# Substitutions in a minibinder against an Enorma DUF4176 protein

The target was the DUF4176 domain-containing protein from Enorma.

Target sequence: MVKIDAWLPVGSVVHIEGDDGLVAVTGYMQQDAGSGRLWDYVGVPYPMGWQGPGKDVMFDRESVDCLYYVGMQDEDSVRMLDMLTATEPAYYQAKYETRTELGLPVDDVKARLAACKARRS

Starting minibinder: GIVEVEVEIKSGDNDIIAPVIYDPDAEGEVFVFLIVYRKSNGKKKADVFSAFFDSAEEEKVKEEAIKFLKEEYGLD

Folding the sequences together gives this model.
């Protein structure tokens, strides 16, 4: 499967590795209050939508194994995606530190940090 | 384009440093990300917040970021 390297607009519909259904993207760069763990995306089950507190789906960019729909792209959407791209160095550094503290794998986060540096050349 | 400004708060044993990322061309309220690094008693912790601030002017963003973080962490 071709890796999805771009941030997806809100309203994009994806399949996540290990999930029975589809997920619609609703947000970005979420922190789980309980564990402190950082997640690249938050979404809701598609097509049911929001199902109440605790039913949101948090997932990382690496977990997306299929893209079914790319959400609306207008000038405001592009600005938001540009903002996410600009935030990546600080965000992935924080994610690396958080994952290290929690004893979680860091290989994907290291790859994201390296990609941030490569874009500058 | 999108800019990053850094704020710092020193309060007792706390040393808080936070990049604040925002679009300086936003009209009205501005959406910001705060990527927060807190060092306390030799321990480090990172937090991520998002918020709407009242102005995209750099000095006002810094003022609101400091206020936001002081409230969030119960400082002063």
């Amino acid at each position: 499967m071709v890796k999805i390297d771009a941030w997806l607009p809100v309203g994009s519909v994806v399949h996540i590795e290990g999930d029975d259904g589809l997920v619609a993207v609703t947000g970005y760069m979420q922190q789980d209050a309980g564990s402190g763990r950082l997640w690249d995306y938050v979404g809701v089950p598609y097509p049911m939508g929001w199902q109440g507190p605790g039913k949101d789906v948090m997932f990382d960019r690496e977990s997306v194994d299929c893209l079914y729909y790319v959400g609306m792209q207008d000038e405001d959407s592009v600005r938001m995606l540009d903002m996410l791209t600009a935030t990546e160095p600080a965000y992935y550094q924080a994610k690396y530190e958080t994952r290290t503290e929690l004893g979680l794998p860091v290989d994907d986060v290291k790859a994201r940090l390296a990609a941030c540096k490569a874009r500058r050349s | 384009g999108i800019v990053e400004v850094e704020v710092e708060i020193k309060s007792g044993d706390n040393d808080i440093i936070a990049p604040v990322i925002y679009d300086p061309d936003a009209e009205g309220e501005v959406f910001v990300f705060l990527i927060v690094y807190r060092k306390s008693n030799g321990k480090k912790k990172a937090d991520v917040f998002s918020a709407f601030f009242d102005s995209a002017e750099e000095e006002k963003v810094k003022e609101e970021a400091i206020k936001f973080l002081k409230e969030e962490y119960g400082l002063d």

All structures and binding effects described here were computed, and none was measured in an experiment.

## Step 1: Y37F

The binder's Tyr37, on strand 3, hydrogen-bonded to the backbone of the target's Ala90 and lay against Ala94 and Glu97 on the same helix. With Y37F, predicted binding was much stronger, and this design became the template, the best so far and the basis for further substitutions.

Phe37 gave up the hydrogen bond, kept the other contacts and added the target's Gln93, while binder Ile2 picked up target Asp82. The ring probably settled better against the helix without a hydroxyl to accommodate.

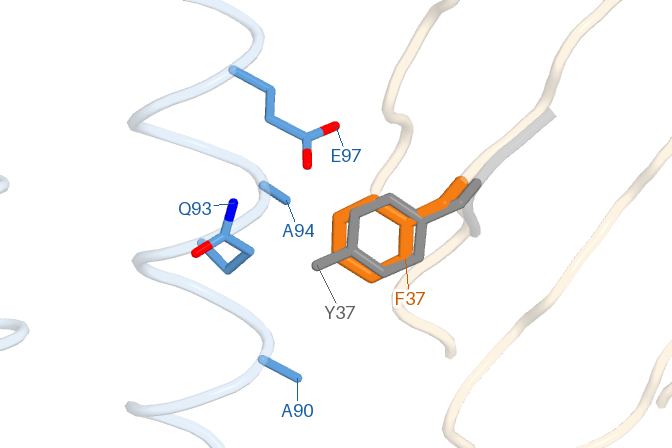
Y37F, with the old side chain in gray, the new one in orange, and target residues Ala90, Gln93, Ala94 and Glu97 in blue. The close-ups each come from a single predicted structure, whose polar contacts are dashed; the text follows the consensus of the predictions, so the two can differ.

## Step 2: F31Y and I35L

Also on strand 3, Phe31 rested on the target's Met80 and Met83, and Ile35 on its Thr87, Ala90 and Tyr91. The double substitution ranked far lower than the template.

Both new residues kept the same partners, so the contacts did not explain the drop. A hydroxyl beside the methionines may have been costly, or leucine may have suited the strand less than β-branched isoleucine.

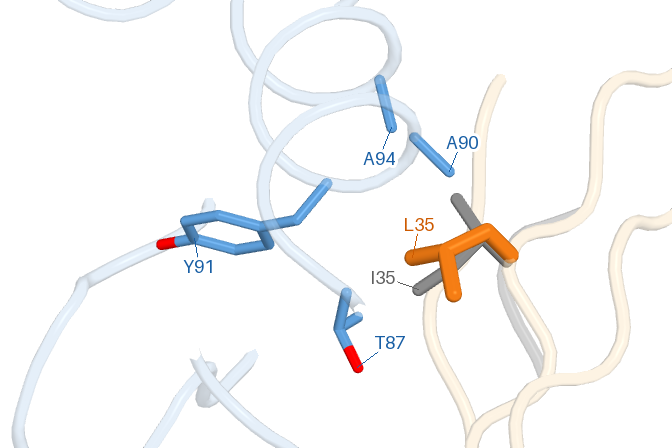
I35L beside the target's Thr87, Ala90, Tyr91 and Ala94.

## Step 3: I35L, F37L and D47S

Ile35 and Phe37 covered the target helix from Thr87 to Glu97, while Asp47, on binder strand 4, hydrogen-bonded to the target's Gln31. Predicted binding was greatly reduced.

Leu35 kept its partners, but Leu37 only grazed target Glu97 and Ser47 hardly reached Gln31. Binder Ile2 and Ile21 also lost contact with target Asp82 and Thr87, respectively. Removing the broad ring at 37 was a plausible cause, though not separable from the other changes.

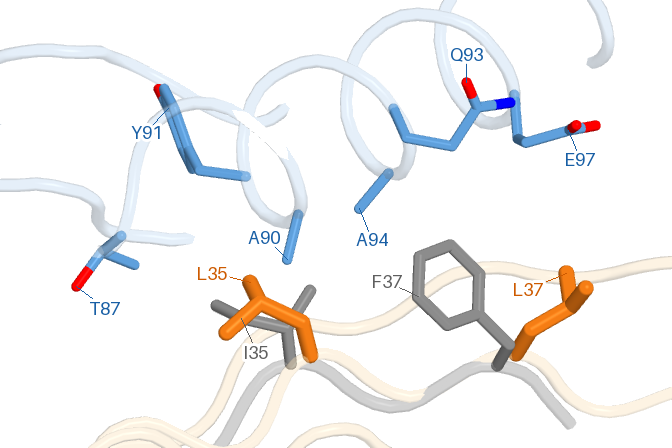
I35L and F37L along the target's Thr87, Ala90, Ala94 and Glu97.

## Step 4: I35K

This substitution put lysine where Ile35 met the target's Thr87, Ala90 and Tyr91. By the model, the variant was far less likely to bind.

It could not be placed reliably on the target. Burying a charge in this largely nonpolar patch was probably too expensive.

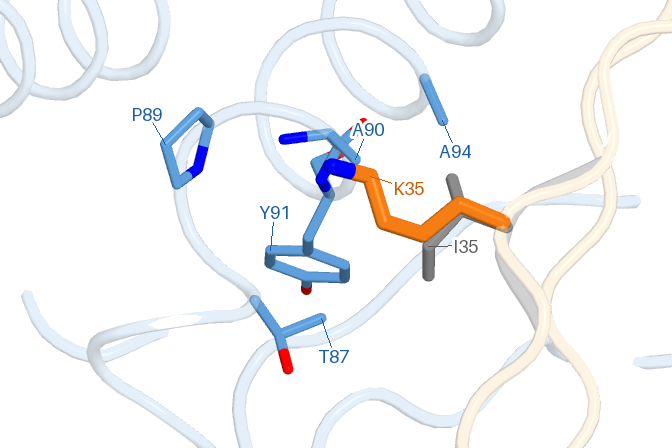
I35K laid onto the template's pose, near the target's Thr87, Ala90 and Tyr91.

## Step 5: P19I, I35F and V48W

Pro19, on strand 2, shared the target's Ala90 with binder Ile35. Val48 made a backbone hydrogen bond to the target's Gln31 and touched its Leu38. Changing all three was predicted to be very harmful.

No dependable bound structure emerged. Each new side chain was larger, which suggested crowding without identifying a culprit.

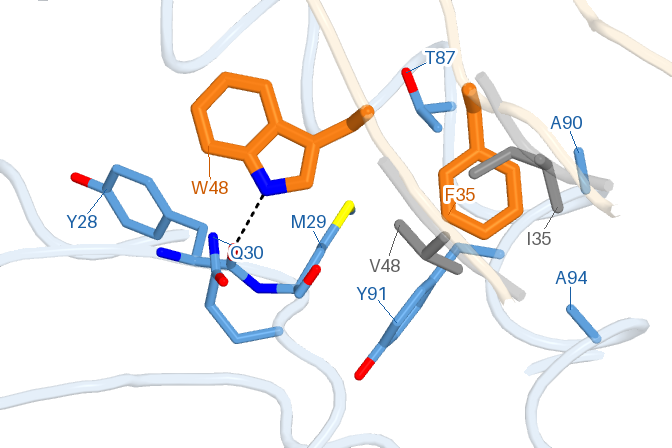
I35F and V48W with the target's Met29, Gln30, Thr87 and Tyr91.

## Step 6: I2V and F37N

Ile2, in the binder's N-terminal loop, touched the target's Asp82, Met83 and Ala86, and Phe37 covered its Gln93, Ala94 and Glu97. This pair left predicted binding much weaker.

Val2 no longer reached Asp82, and Asn37 kept only a glancing contact with Glu97. As in step 3, a smaller residue at 37 left the helix uncovered, which likely contributed.

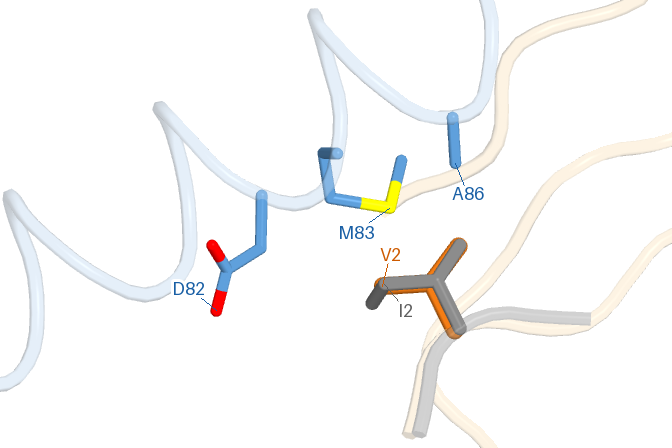
I2V next to the target's Asp82, Met83 and Ala86.

## Step 7: I2Y, D23F and F33H

Ile2 lay against the target's Asp82, Met83 and Ala86, and loop residue Asp23 skimmed its Arg79 and Met83. Phe33, on strand 3, sat among target Met29, Met80, Met83, Leu84 and Thr87. The variant ranked far below the template.

Phe23 made fuller contact with Arg79 and Met83, but Tyr2 retained only Ala86, and His33 only Met83 and Thr87. The smaller, more polar histidine was probably a poor match for the methionine-rich pocket.

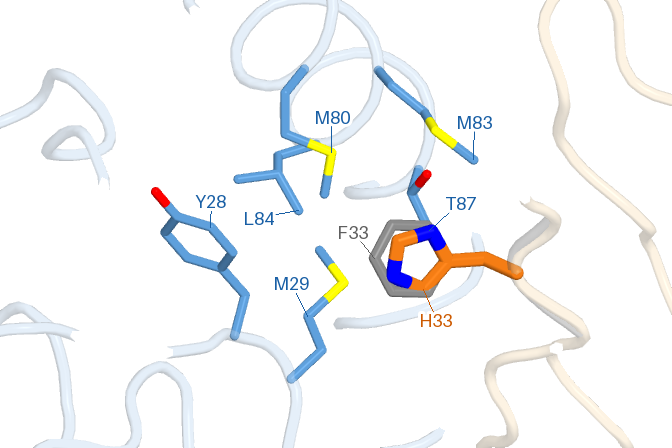
F33H among the target's Met29, Met80, Met83, Leu84 and Thr87.

## Step 8: P19R, F33P and K67R

Pro19 touched the target's Ala90 and Phe33 filled its nonpolar pocket, whereas Lys67, on the binder's helix, had no lasting target contact. The model rated this combination much less likely to bind.

Its position on the target was uncertain. Proline lacks the backbone NH used in strand pairing, so F33P may have disturbed the sheet as well as emptying the pocket. The charge at 19 could have added to the cost.

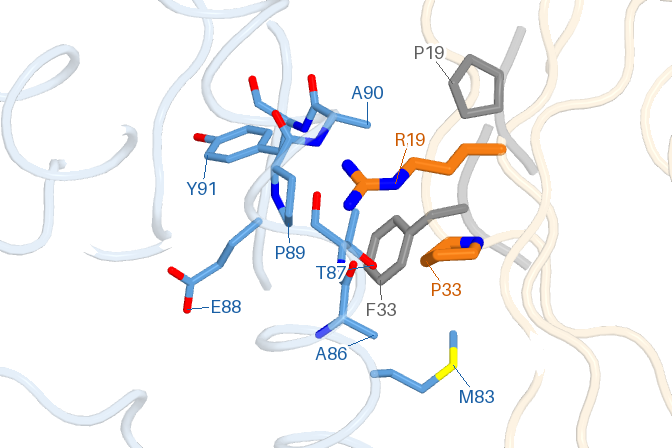
F33P and P19R laid onto the template's pose, near the target's Met83, Thr87 and Ala90.

## Step 9: I2W

Here only Ile2 changed, at its site against the target's Asp82, Met83 and Ala86. Predicted binding was weaker.

Trp2 kept those partners and also reached target Arg79, hydrogen-bonding to its backbone. The contacts therefore did not explain the result, and the extra interactions were no guarantee of a better design.

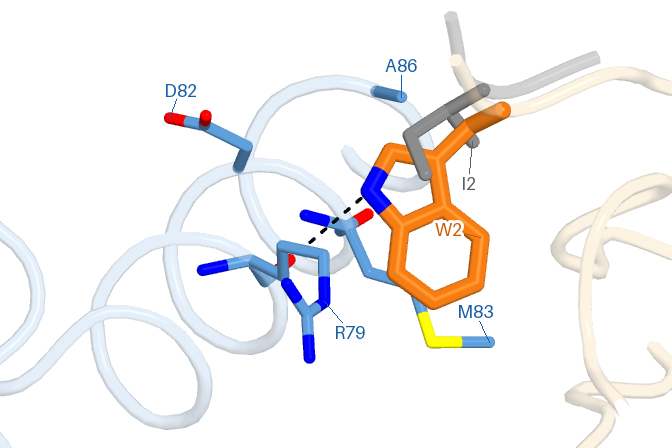
I2W with the target's Arg79, Asp82, Met83 and Ala86.

## Step 10: A46P and L69V

Ala46, on strand 4, made a backbone hydrogen bond to the target's Gln31 and touched its Ala94. Leu69, on the binder's helix, had no consistent target partner. Predicted binding improved, and both substitutions entered the template.

Pro46 kept alanine's interactions and added target Glu97. Binder Ile21 gained target Ala86, while binder Ile35 lost target Tyr91. Proline may have stiffened the strand and filled more space, though an indirect effect of Val69 could not be excluded.

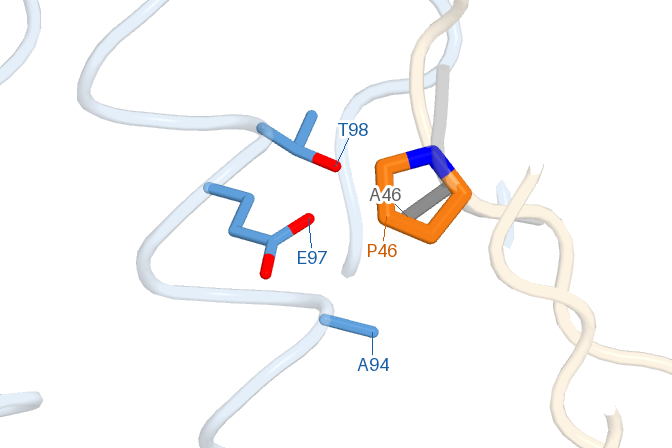
A46P beside the target's Ala94, Glu97 and Thr98.

## Step 11: F33T and D47Y

Phe33 occupied the target's methionine-rich pocket, and Asp47 hydrogen-bonded to its Gln31. The pair ranked lower than the new template.

Thr33 touched only target Thr87, and Tyr47 leaned on Gln31 without the hydrogen bond. Threonine suits strands, but was probably too small for this pocket.

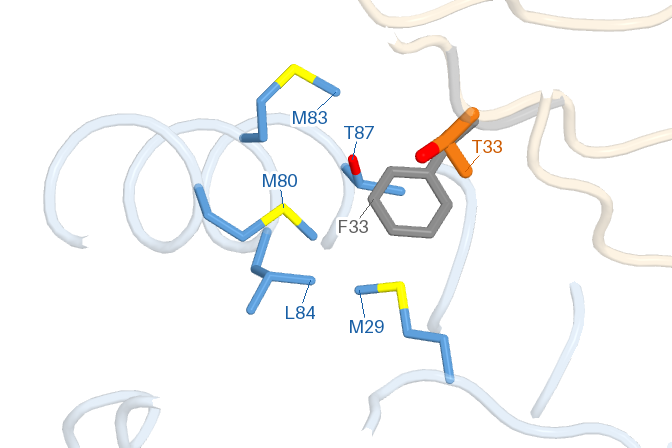
F33T with the target's Met29, Met80, Met83, Leu84 and Thr87.

## Step 12: F33I, K45R and V48A

Phe33 sat in the same pocket, Lys45 touched the target's Gly36 and Glu101, and Val48 engaged its Gln31 and Leu38. Together, the substitutions were predicted to be harmful.

Arg45 formed a salt bridge with Glu101 and reached target Leu102. However, Ile33 held only target Met83, and Ala48 lost the backbone hydrogen bond and most of valine's packing. Those losses apparently outweighed the new charge pair.

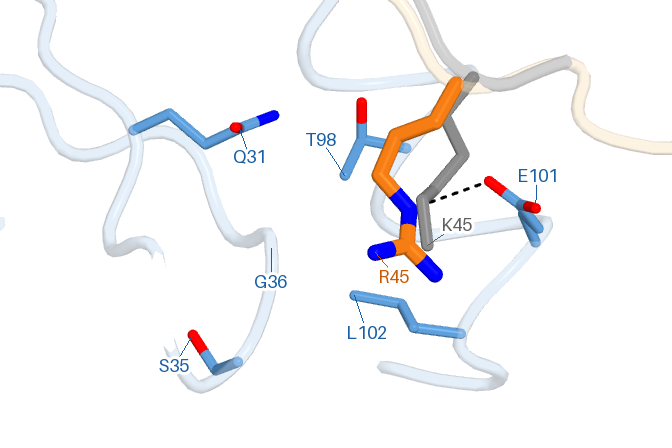
K45R near the target's Gly36, Glu101 and Leu102.

## Step 13: E29S and F52W

Neither Glu29, in a binder loop, nor Phe52, on strand 4, made sustained contact with the target. Predicted binding was essentially unchanged, and the template was kept.

Ser29 and Trp52 also stayed clear of the target, presumably explaining why the pair appeared harmless.

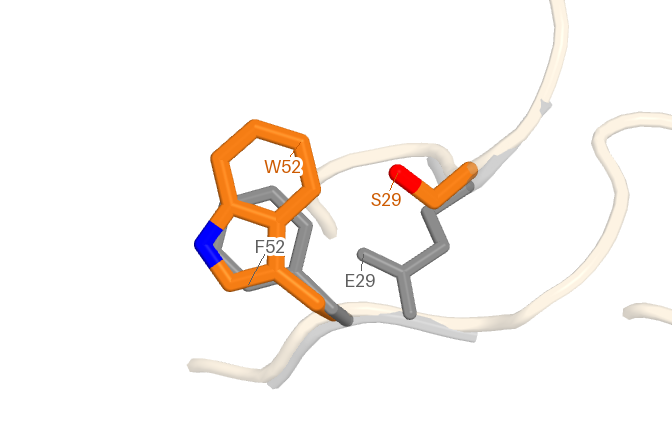
E29S and F52W, with no target residue close enough to draw.

## Step 14: I21L

Ile21, on strand 2, nestled against the target's Met83, Ala86 and Thr87. Replacing it with its isomer sharply reduced predicted binding.

The variant had no trustworthy bound arrangement. Since size and hydrophobicity hardly changed, isoleucine's branching probably mattered, either for the fit or for supporting the strand.

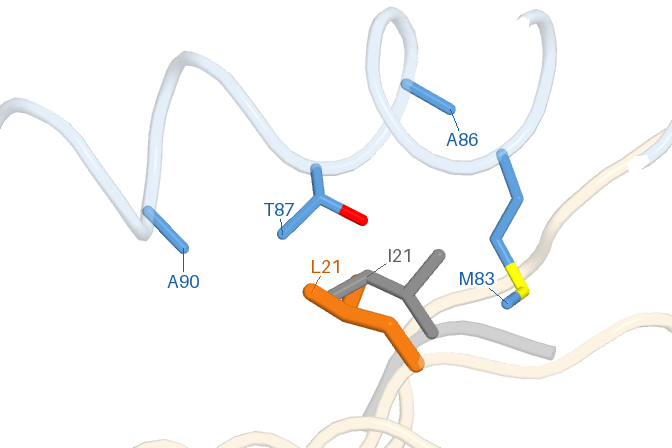
I21L beside the target's Met83, Ala86, Thr87 and Ala90.

## Step 15: I2Y, Y22H and P46W

Ile2 touched the target's Asp82, Met83 and Ala86, and Tyr22, on strand 2, brushed Met83. Pro46 engaged target Gln31, Ala94 and Glu97. This design ranked much lower.

Tyr2 gained a hydrogen bond to the backbone of target Arg79 and Trp46 gained one to Glu97, while His22 lost touch with the target. Meanwhile, binder Phe37 lost its packing on target Gln93, Ala94 and Glu97. The bulky tryptophan may have displaced this neighbouring ring.

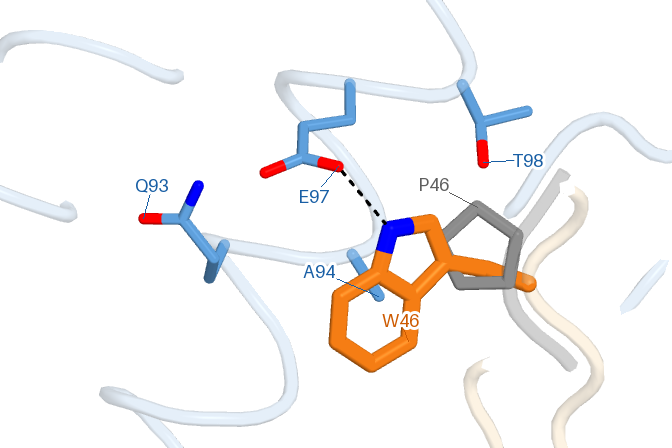
P46W with the target's Gln93, Ala94, Glu97 and Thr98.

## Step 16: E27K, K44R and D47S

Loop residue Glu27 had no stable target contact. On strand 4, Lys44 just reached the target's Glu101, and Asp47 hydrogen-bonded to its Gln31. The variant ranked higher and became the template.

Arg44 formed a salt bridge with target Glu97, and binder Lys43 formed another with Glu101. Ser47 only grazed Gln31, and binder Pro46 lost Glu97. E27K and D47S also made the binder less negative, so a better charge match to the acidic helix seemed likely, though no substitution could be credited alone.

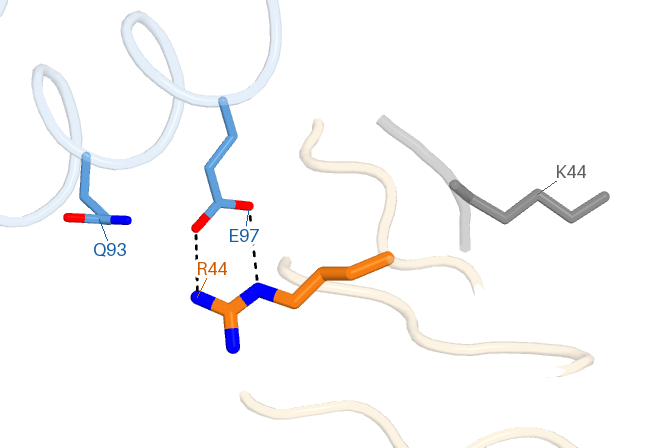
K44R near the target's Gln93 and Glu97.

## Step 17: F37R

Phe37 still lay across the target's Gln93, Ala94 and Glu97. Arginine there was predicted to be strongly harmful.

Arg37 paired with Glu97, and binder Lys45 gained a hydrogen bond to the backbone of target Ser35. However, the ring's packing vanished, as did the salt bridges from binder Lys43 and Arg44. The new arginine probably competed for a glutamate that already had a partner.

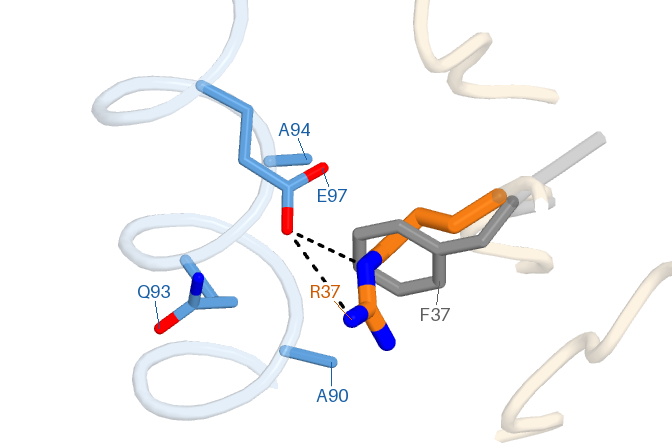
F37R beside the target's Ala90, Gln93, Ala94 and Glu97.

## Step 18: F37Y and S47D

These substitutions restored two starting residues, where Phe37 covered the target helix around Ala94 and Ser47 lightly touched target Gln31. Predicted binding was far weaker.

Tyr37 traded the ring's packing for a hydrogen bond to the Ala94 backbone, and Asp47 did not recover its bond to Gln31. Binder Ile35 lost target Thr87, and binder Lys43 lost its salt bridge. In line with step 1, the hydroxyl probably shifted the ring, though the added negative charge may also have mattered.

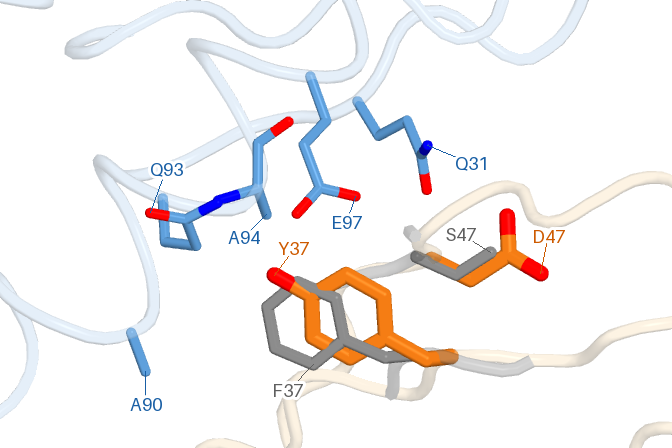
F37Y and S47D with the target's Gln31, Gln93, Ala94 and Glu97.

## What the predictions favor

The best design came from step 16. It carried E27K, Y37F, K44R, A46P, D47S and L69V, ranked far higher than the start, and had a confidently predicted interface.

Final sequence: GIVEVEVEIKSGDNDIIAPVIYDPDAKGEVFVFLIVFRKSNGKRKPSVFSAFFDSAEEEKVKEEAIKFVKEEYGLD

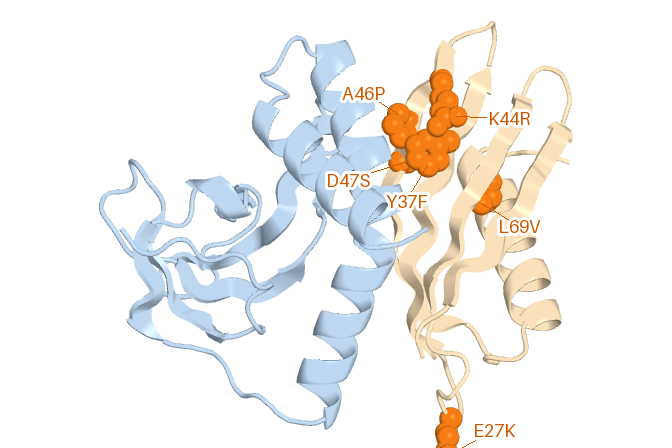
The final complex, with the target in pale blue, the binder in pale orange and side chains that differ from the start as orange spheres.

The predictions favor a nonpolar sheet face against the target's helical surface. The clearest preference is phenylalanine at binder position 37, over target Gln93, Ala94 and Glu97. Binder Phe31 and Phe33 appear to suit the methionine-rich patch, although neither was changed alone. Isoleucine is favored at 2, 21 and 35, with Pro19 completing that face.

On strand 4, the favored design uses Pro46 and Val48 for backbone hydrogen bonds to target Gln31. Salt bridges flank the nonpolar core, joining binder Lys43, Arg44 and Asp23 to target Glu101, Glu97 and Arg79, respectively.

The predictions argue against a hydroxyl or positive charge at binder position 37, lysine at 35, leucine at 21 and tryptophan at 2. Less directly, they disfavor smaller residues at 33 and 37, leucine at 35 and bulk at 46. They do not favor adding a hydrogen bond or salt bridge at the expense of either of the Phe33 and Phe37 packing sites.